Mutational series of an antibody Fv against Enquatrovirus Gp40

The starting design was an antibody Fv whose heavy and light chains were modelled across a helix of Enquatrovirus Gp40 and the loop and strand that follow it. All structures and outcomes described here were computed, and none was measured in an experiment.

Target sequence: MTKQIEEKKHHWLVAAQLTFVIPDNKDGQEGAVIVQNTMLLTEEKQVTFRDLGRAQSALFQNLNDRFGQVVDVRDIVFLNVSYLGHMSQPDFQQNLVTKDTAAKKAKLKAVE

Starting design: VH: EVQLVQSGAEVKKPGASVKVSCKASGYTFTSYFIHWVRQAPGQGLEWIGGIRPKHDSAFYRRKFQGRVTMTADTSTSTVYMELSSLRSEDTAVYYCARNEISTNSLDYWGQGTLVTVSS VL: DVQVTQSPSSLSASVGDRVTITCRSSESLFKNFIFGYFSWYLHKPGKAPQLLIYEIDTRASGVPDRFSGSGSGTDFTLTISSLQPEDFATYYCQQSSIRSSTFGQGTKVEIK

The predicted pose of the binder on its target:
């Protein structure tokens, strides 16, 4: 087994509100607001300034992916940083997937 | 191993345009940004702008807005920077560099492309 | 636009000397809950720039431990604890956000 498979990390759920503008939107440059989640992994059970910067980067990329371009984020408000536990990636990702859950995930993926 | 290989030196007259290429290899091209930085003779490093190849979506320093266009071709893992309305002050070595998104740092650089603008 | 003032512009030093280079930014890395980023680069004539330090104080892969970064807010320092012959170069700091970047003007470290 490789070191990466067995390595445990502290998992945090980070929620934030982003205020942004779409630079090349045909309908104008009006501001918009969205709330997003991301997962933050840390070596110790704490969240530092550096870790919040990495969470910010992940949230911005999720927003860019949503709109298919690099958007202009004007503001971010962190709403919550919730600790989920100290676990390996396989343990975190290990789910019992029901038929309903798999169908909902596939349907959401297709809409995006 | 990560490599960024740029096109060769260019000599241009004032008012012309130049297009510099940057071919990436050794990593997942669409997972990183590419930034462009130049250095004029006797000057420091100057950031020009960047592009996310995944979306072919660029953003530029205000000073260059309207004169620079960055594009990406994911089929060839290549980004391009085109600078128009060239002036002698645009004489510089132009670098492309990979931007690691989570740290926002330029971790791998191309070899540079000398662009000379002269009458 | 963020302005970054680097000092000194140049210095002369001998092998074994301790060298300190500073950068001051017109804007804090943490402003309105948006986190900025800070890095240091080395540049030798005829070569491409090389990343030395990212996230204020983290050495890039392969960078010797004689290089250290520190700072917070608007003030940042690169320290070379004992200069080696290969360290004579121009050093640049960089403050950036997702859509923008500013380099300091550089510090040329020359042989005395």
């Amino acid at each position: 087994m490789t070191k990466q498979i067995e390595e445990k990390k502290h998992h945090w759920l980070v929620a934030a509100q982003l205020t942004f503008v779409i630079p090349d939107n045909k309908d104008g440059q009006e501001g918009a607001v969205i709330v997003q989640n991301t997962m933050l992994l840390t070596e110790e059970k704490q969240v530092t300034f550096r870790d919040l910067g990495r969470a910010q980067s992940a949230l911005f990329q999720n927003l860019n992916d949503r709109f298919g371009q690099v958007v202009d984020v004007r503001d971010i408000v962190f709403l919550n940083v919730s600790y989920l536990g100290h676990m390996s990636q396989p343990d975190f990702q290990q789910n019992l997937v029901t038929k309903d859950t798999a169908a909902k995930k596939a349907k959401l993926k297709a809409v995006e | 191993e990560v490599q960024l290989v740029q096109s060769g030196a260019e000599v241009k007259k004032p008012g012309a345009s130049v297009k510099v290429s940057c071919k990436a290899s050794g990593y997942t091209f669409t997972s990183y940004f590419i930034h462009w930085v130049r250095q004029a003779p006797g000057q420091g490093l100057e950031w020009i702008g960047g592009i996310r190849p995944k979306h072919d979506s660029a953003f530029y320093r205000r000073k260059f807005q309207g004169r620079v266009t960055m594009t990406a071709d994911t089929s060839t893992s290549t980004v391009y920077m085109e600078l128009s309305s060239l002036r002698s002050e645009d004489t510089a070595v132009y670098y492309c560099a990979r931007n690691e998104i989570s740290t926002n740092s330029l971790d791998y650089w191309g070899q540079g492309t000398l662009v000379t603008v002269s009458s | 636009d963020v302005q970054v003032t680097q000092s000194p512009s140049s210095l002369s030093a001998s092998v074994g000397d301790r060298v300190t280079i500073t950068c001051r930014s017109s804007e804090s890395l943490f402003k309105n809950f948006i986190f900025g980023y800070f890095s240091w680069y080395l540049h030798k004539p005829g070569k491409a720039p090389q990343l030395l330090i990212y996230e204020i104080d983290t050495r890039a892969s392969g960078v010797p431990d004689r290089f250290s970064g520190s700072g917070s807010g608007t003030d940042f320092t690169l320290t070379i604890s004992s200069l080696q012959p290969e360290d004579f170069a121009t050093y640049y700091c960089q403050q950036s956000s997702i859509r923008s970047s500013t380099f300091g003007q550089g510090t040329k470290v020359e042989i005395k």

Residues were numbered sequentially along each chain, not by an antibody scheme. At one end of the site, the light chain covered target Phe49 with hydrophobic side chains, while light Glu55 and Asp57 formed salt bridges to the basic patch of target Arg50 and Arg54. At the other end, CDR-H2 of the heavy chain engaged target Asp65 and the loop from Gly68 to Val70. Light Tyr37, light Ile98 and heavy Ile101 met the helix in between. Each round was built on, and compared with, the best design so far, termed the incumbent.

In round 1, incorporating light Ile56 to Leu was predicted to leave affinity about the same. The isoleucine, in CDR-L2, had rested against target Phe49, whereas the leucine made no consistent contact. This suggested that the contact contributed little, and the starting design remained the incumbent.

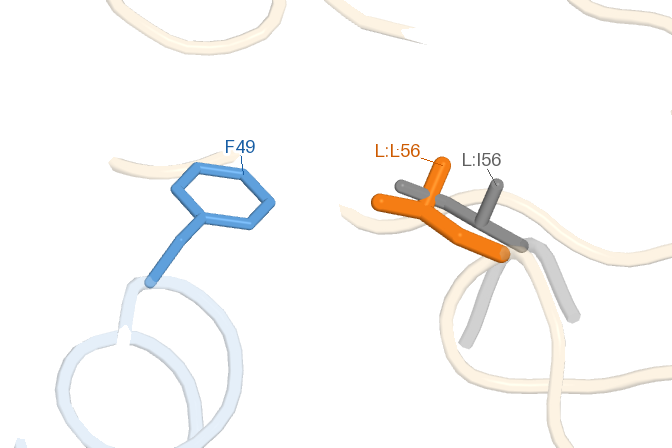
Light Ile56 to Leu beside target Phe49, with the old side chain in gray, the new one in orange and the target in blue. Only one of the repeated predictions is pictured each time, with dashes for its possible hydrogen bonds; the text goes by what most predictions agree on, which may be fewer bonds.

In round 2, once heavy His55 to Tyr and light Phe35 to Leu were in the sequence, predicted affinity was far lower. The histidine had hydrogen-bonded to target Asp65 and lain against Asn64, Gly68 and Gln69, while the phenylalanine had covered target Phe49, Leu52, Gly53 and Phe78. The variant could not be placed reliably on the target, and neither mutation could be blamed alone.

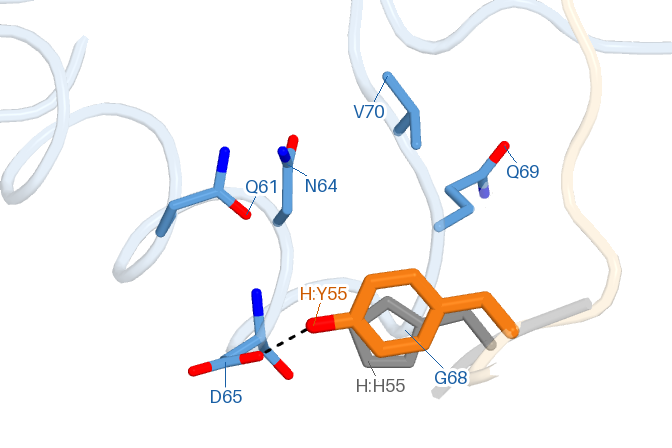
Heavy His55 to Tyr, with target Asn64, Asp65, Gly68 and Gln69.

In round 3, the modelled grip of the variant carrying light Glu55 to Asp and light Arg99 to Gly loosened sharply. The glutamate had formed salt bridges with target Arg50 and Arg54, and the arginine had touched target Asp72 and bonded to the Val70 backbone. No dependable binding geometry emerged. A shorter acid may have lacked reach, or the loss of the arginine side chain may have released the target loop.

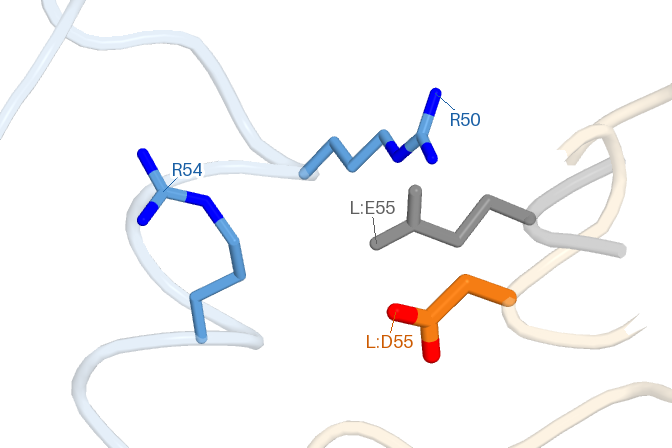
Light Glu55 to Asp, with target Arg50 and Arg54.

In round 4, introducing light Tyr37 to Phe had little effect on computed affinity. The CDR-L1 ring still lay over target Gly53, but without its hydroxyl it lost hydrogen bonds to the Gly53 backbone and to Gln56. Those bonds appeared dispensable here, perhaps because they only repaid the cost of removing water from the hydroxyl. The tyrosine was kept.

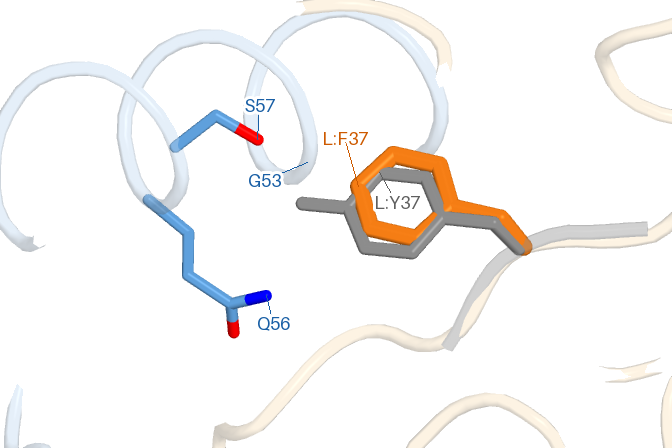
Light Tyr37 to Phe, with target Gly53, Gln56 and Ser57.

In round 5, with light Thr58 to Glu in place, expected affinity was essentially unchanged. The threonine had only grazed target Arg50, whereas the glutamate lay against it and formed a salt bridge. That arginine already had two acidic partners in the light chain, so a third may have had little to add. The mutation was not carried forward.

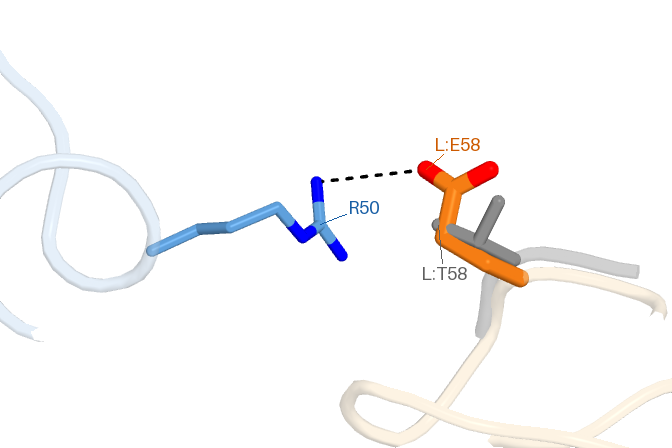
Light Thr58 to Glu, with target Arg50.

In round 6, the predicted grip of the heavy Ser102 to Gln variant neither tightened nor loosened appreciably. Both side chains at this CDR-H3 position merely brushed target Arg54 and Ser57. The extra length found no new partner, and the starting design stood.

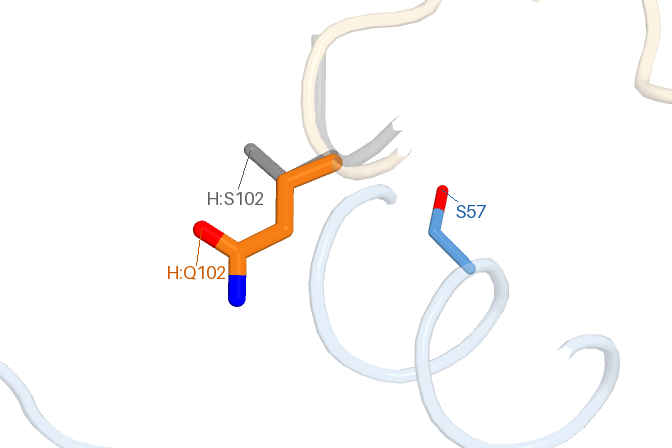
Heavy Ser102 to Gln, with target Ser57.

In round 7, incorporating light Phe35 to Ile boosted predicted affinity, and the variant became the incumbent. The isoleucine, in CDR-L1, kept the contacts with target Leu52 and Gly53 and the backbone hydrogen bond to Gln56, but exchanged packing against Phe49 and Phe78 for packing against Gln56. Elsewhere, light Thr58 gained a hydrogen bond to target Arg50, and light Arg99 shifted toward target Val71. The smaller, branched side chain may have seated the loop more comfortably on the helix.

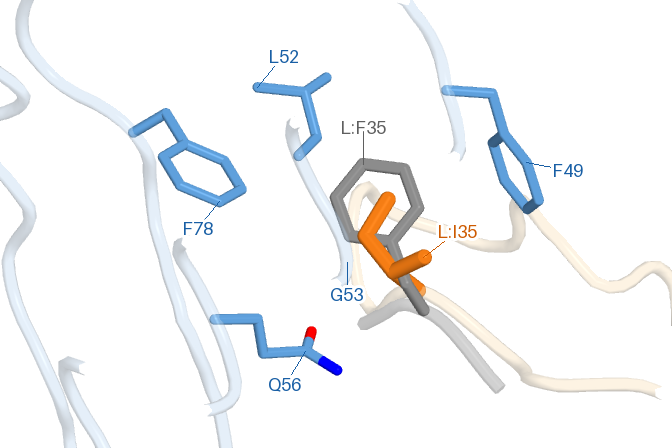
Light Phe35 to Ile, with target Phe49, Leu52, Gly53, Gln56 and Phe78.

In round 8, once heavy Lys54 to His and heavy Ser57 to Gly were present, computed affinity was far lower than the incumbent's. The lysine had paired with target Asp65, and the serine had touched target Gln69 and hydrogen-bonded to the Val70 backbone. No trustworthy complex was obtained. Histidine is mostly neutral and glycine has no hydroxyl, so two polar anchors of CDR-H2 were probably weakened together.

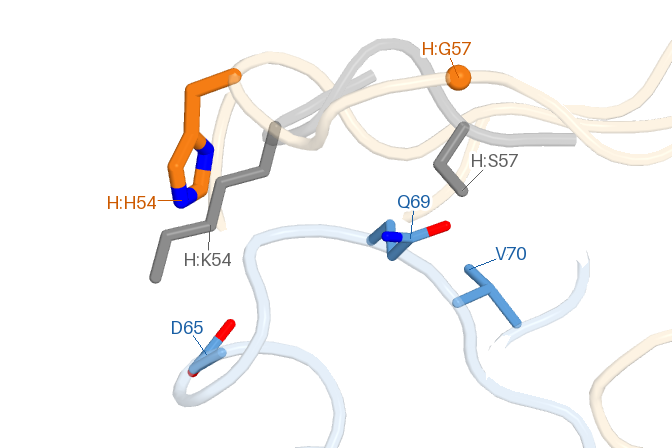
Heavy Ser57 to Gly and heavy Lys54 to His, with target Asp65, Gln69 and Val70.

In round 9, the modelled grip of the variant combining heavy His55 to Tyr with heavy Ser102 to Gly loosened greatly. The histidine had fitted against target Asn64, Gly68 and Gln69, while the serine had scarcely reached the helix. The variant's position on the target was uncertain. Tyrosine had now featured in two large losses, suggesting that it was too bulky here, although it was not tested alone and glycine could also have unsettled CDR-H3.

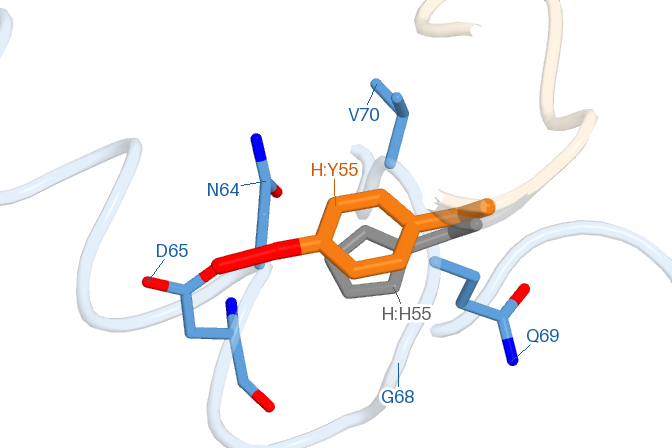
Heavy His55 to Tyr, with target Asn64, Asp65, Gly68, Gln69 and Val70.

In round 10, introducing light Tyr37 to Phe with light Glu55 to Arg greatly reduced predicted affinity. The tyrosine had hydrogen-bonded to target Gly53, Gln56 and Ser57, and the glutamate had lain against target Arg50 while pairing with Arg54. The new contacts could not be established. Because the phenylalanine had been tolerated in round 4, albeit in the starting design, a positive charge facing two arginines was the likelier cause.

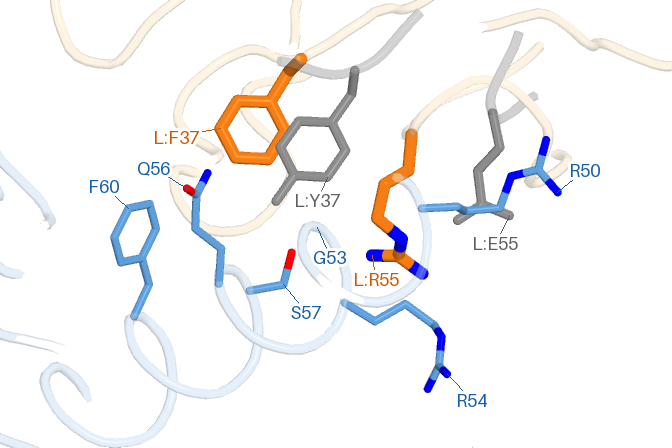
Light Tyr37 to Phe and light Glu55 to Arg, with target Arg50, Gly53, Arg54, Gln56 and Ser57.

In round 11, with heavy His55 to Asn and light Ile98 to Met in the sequence, expected affinity was about the same. The asparagine retained contact with target Gly68 and Gln69 but lost Asn64, which heavy Arg52 now reached. The methionine retained target Phe60 but lost Gln56. A compact polar residue and a flexible hydrophobic one thus seemed acceptable together, though neither was adopted.

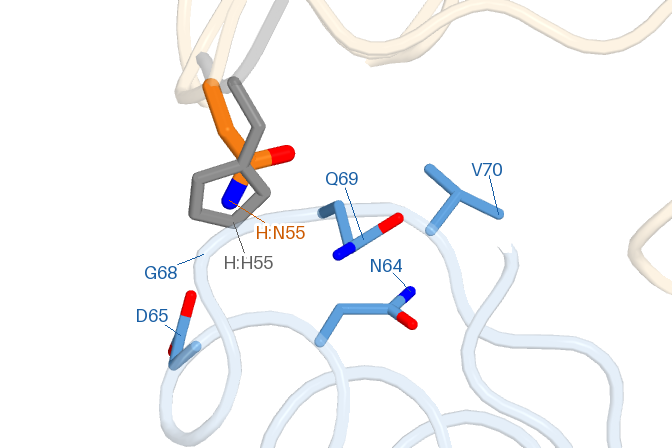
Heavy His55 to Asn, with target Asn64, Asp65, Gly68 and Gln69.

In round 12, the predicted grip of the light Phe33 to Asn variant tightened, making it the incumbent. The phenylalanine had only skimmed target Gln56, Ile76 and Phe78, whereas the asparagine hydrogen-bonded to Asp75 on the target strand. Light Ile35 also moved from target Gln56 to Phe78, and light Arg99 returned to target Val70. A small polar group with a partner apparently served CDR-L1 better than a largely unused ring.

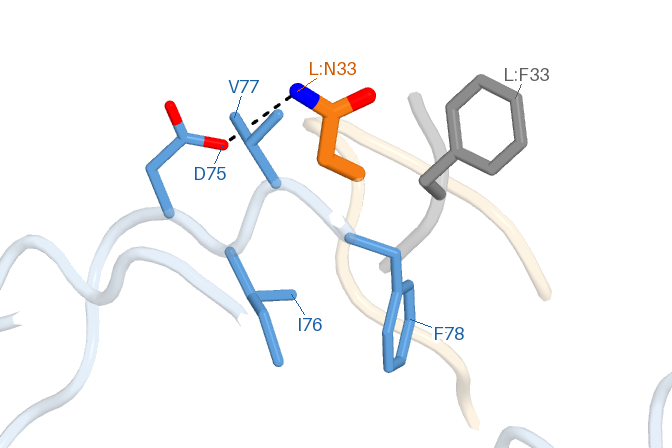
Light Phe33 to Asn, with target Asp75, Ile76, Val77 and Phe78.

In round 13, incorporating heavy Phe59 to Glu severely reduced computed affinity. The CDR-H2 ring had rested on target Val70, and with glutamate there the Fv had no well-defined placement. This single mutation pointed to a need for nonpolar cover over the valine, where a carboxylate would be costly to bury.

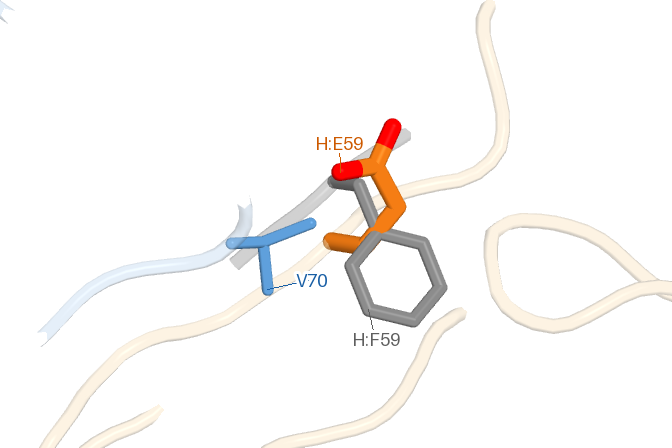
Heavy Phe59 to Glu, with target Val70.

In round 14, once heavy Arg52 to Ser and light Ile98 to Gln were in the sequence, predicted affinity was higher, and both entered the incumbent. The serine gave up the arginine's salt bridge to target Asp65 and most of its contact with Val70. The glutamine, in CDR-L3, preserved packing against target Phe60 and added a hydrogen bond to Asn64. That bond may have helped to offset the losses, which included packing elsewhere against target Gln61 and Phe78, but the two mutations were not separated.

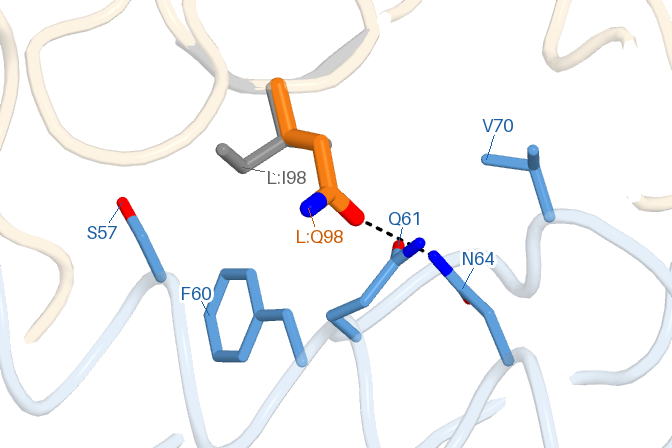
Light Ile98 to Gln, with target Ser57, Phe60, Gln61, Asn64 and Val70.

In round 15, the modelled grip of the variant bearing light Asn33 to Asp and light Gln98 to Ile loosened, and the incumbent was retained. The aspartate replaced a hydrogen bond to target Asp75 with a close approach of two negative charges. The isoleucine touched target Gln56, Phe60 and Val73 but could not bond to Asn64, and light Arg99 lost its hold on target Val70. Repulsion and the missing hydrogen bonds were both plausible causes.

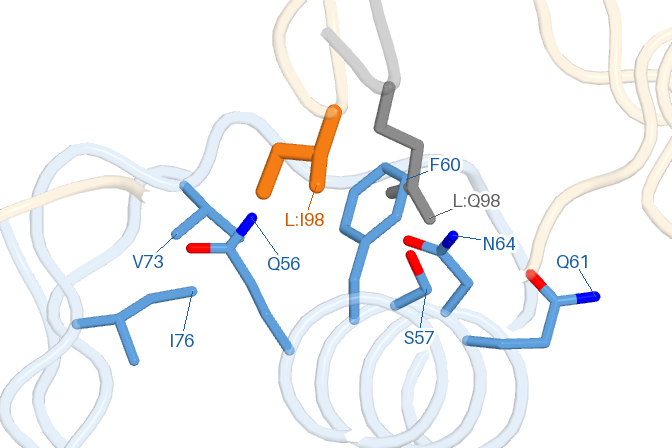
Light Gln98 to Ile, with target Gln56, Phe60, Asn64 and Val73.

In round 16, introducing light Thr58 to Arg did not appreciably alter predicted affinity, and the threonine stayed. Its hydrogen bond to target Arg50 gave way to packing, with the new positive charge close to both Arg50 and Arg54. Since glutamate had also made little difference here, the position seemed insensitive to charge, possibly because solvent screened it.

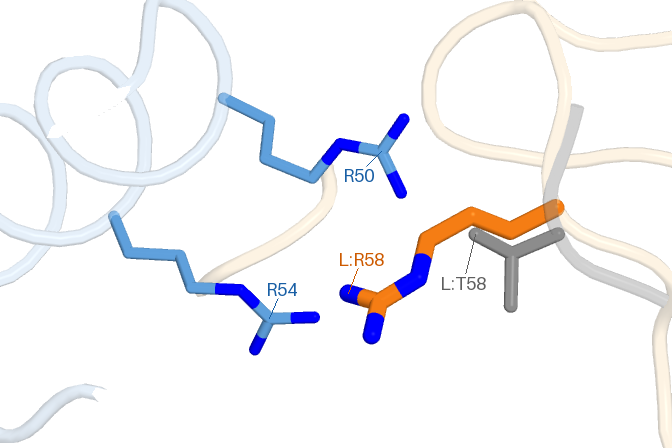
Light Thr58 to Arg, with target Arg50 and Arg54.

The best design overall was that of round 14, which carried heavy Arg52 to Ser together with light Phe33 to Asn, Phe35 to Ile and Ile98 to Gln. Its predicted binding ranked far above that of the starting design, and its interface was modelled with confidence.

Final design: VH: EVQLVQSGAEVKKPGASVKVSCKASGYTFTSYFIHWVRQAPGQGLEWIGGISPKHDSAFYRRKFQGRVTMTADTSTSTVYMELSSLRSEDTAVYYCARNEISTNSLDYWGQGTLVTVSS VL: DVQVTQSPSSLSASVGDRVTITCRSSESLFKNNIIGYFSWYLHKPGKAPQLLIYEIDTRASGVPDRFSGSGSGTDFTLTISSLQPEDFATYYCQQSSQRSSTFGQGTKVEIK

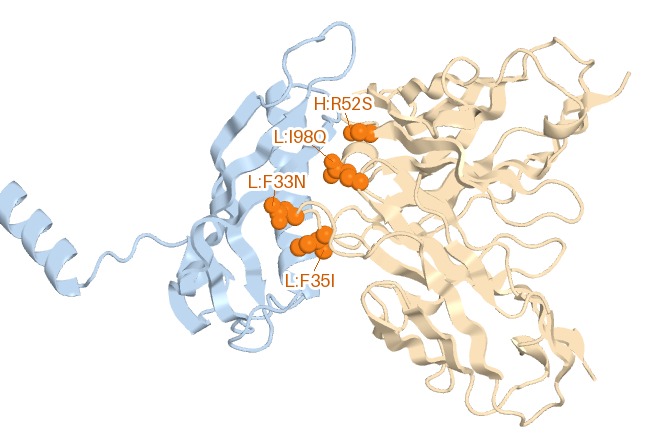
The final complex, with the target in pale blue, the binder in pale orange and the side chains that differ from the start as orange spheres.

Taken together, the predictions favored a binder that held both ends of the Gp40 site. Near the start of the helix, they favored an acid at light 55 facing target Arg50 and Arg54, and isoleucine over phenylalanine at light 35 against target Leu52 and Gly53. Neutral amides suited light 33 beside target Asp75 and, in combination with serine at heavy 52, light 98 beside target Phe60 and Asn64. At the far end, the preferred designs kept heavy Phe59 over target Val70, heavy Ser57 and light Arg99 bonded to its backbone, heavy Lys54 paired with target Asp65, and a compact polar residue at heavy 55. Light 37, 56 and 58 and heavy 102 tolerated the single mutations tried, without benefit.

The predictions most directly disfavored an acid at heavy 59. On the weaker evidence of paired mutations, they also disfavored tyrosine at heavy 55, an acid at light 33, shortening or reversing the charged side chain at light 55, and removing the side chains that anchored the target loop.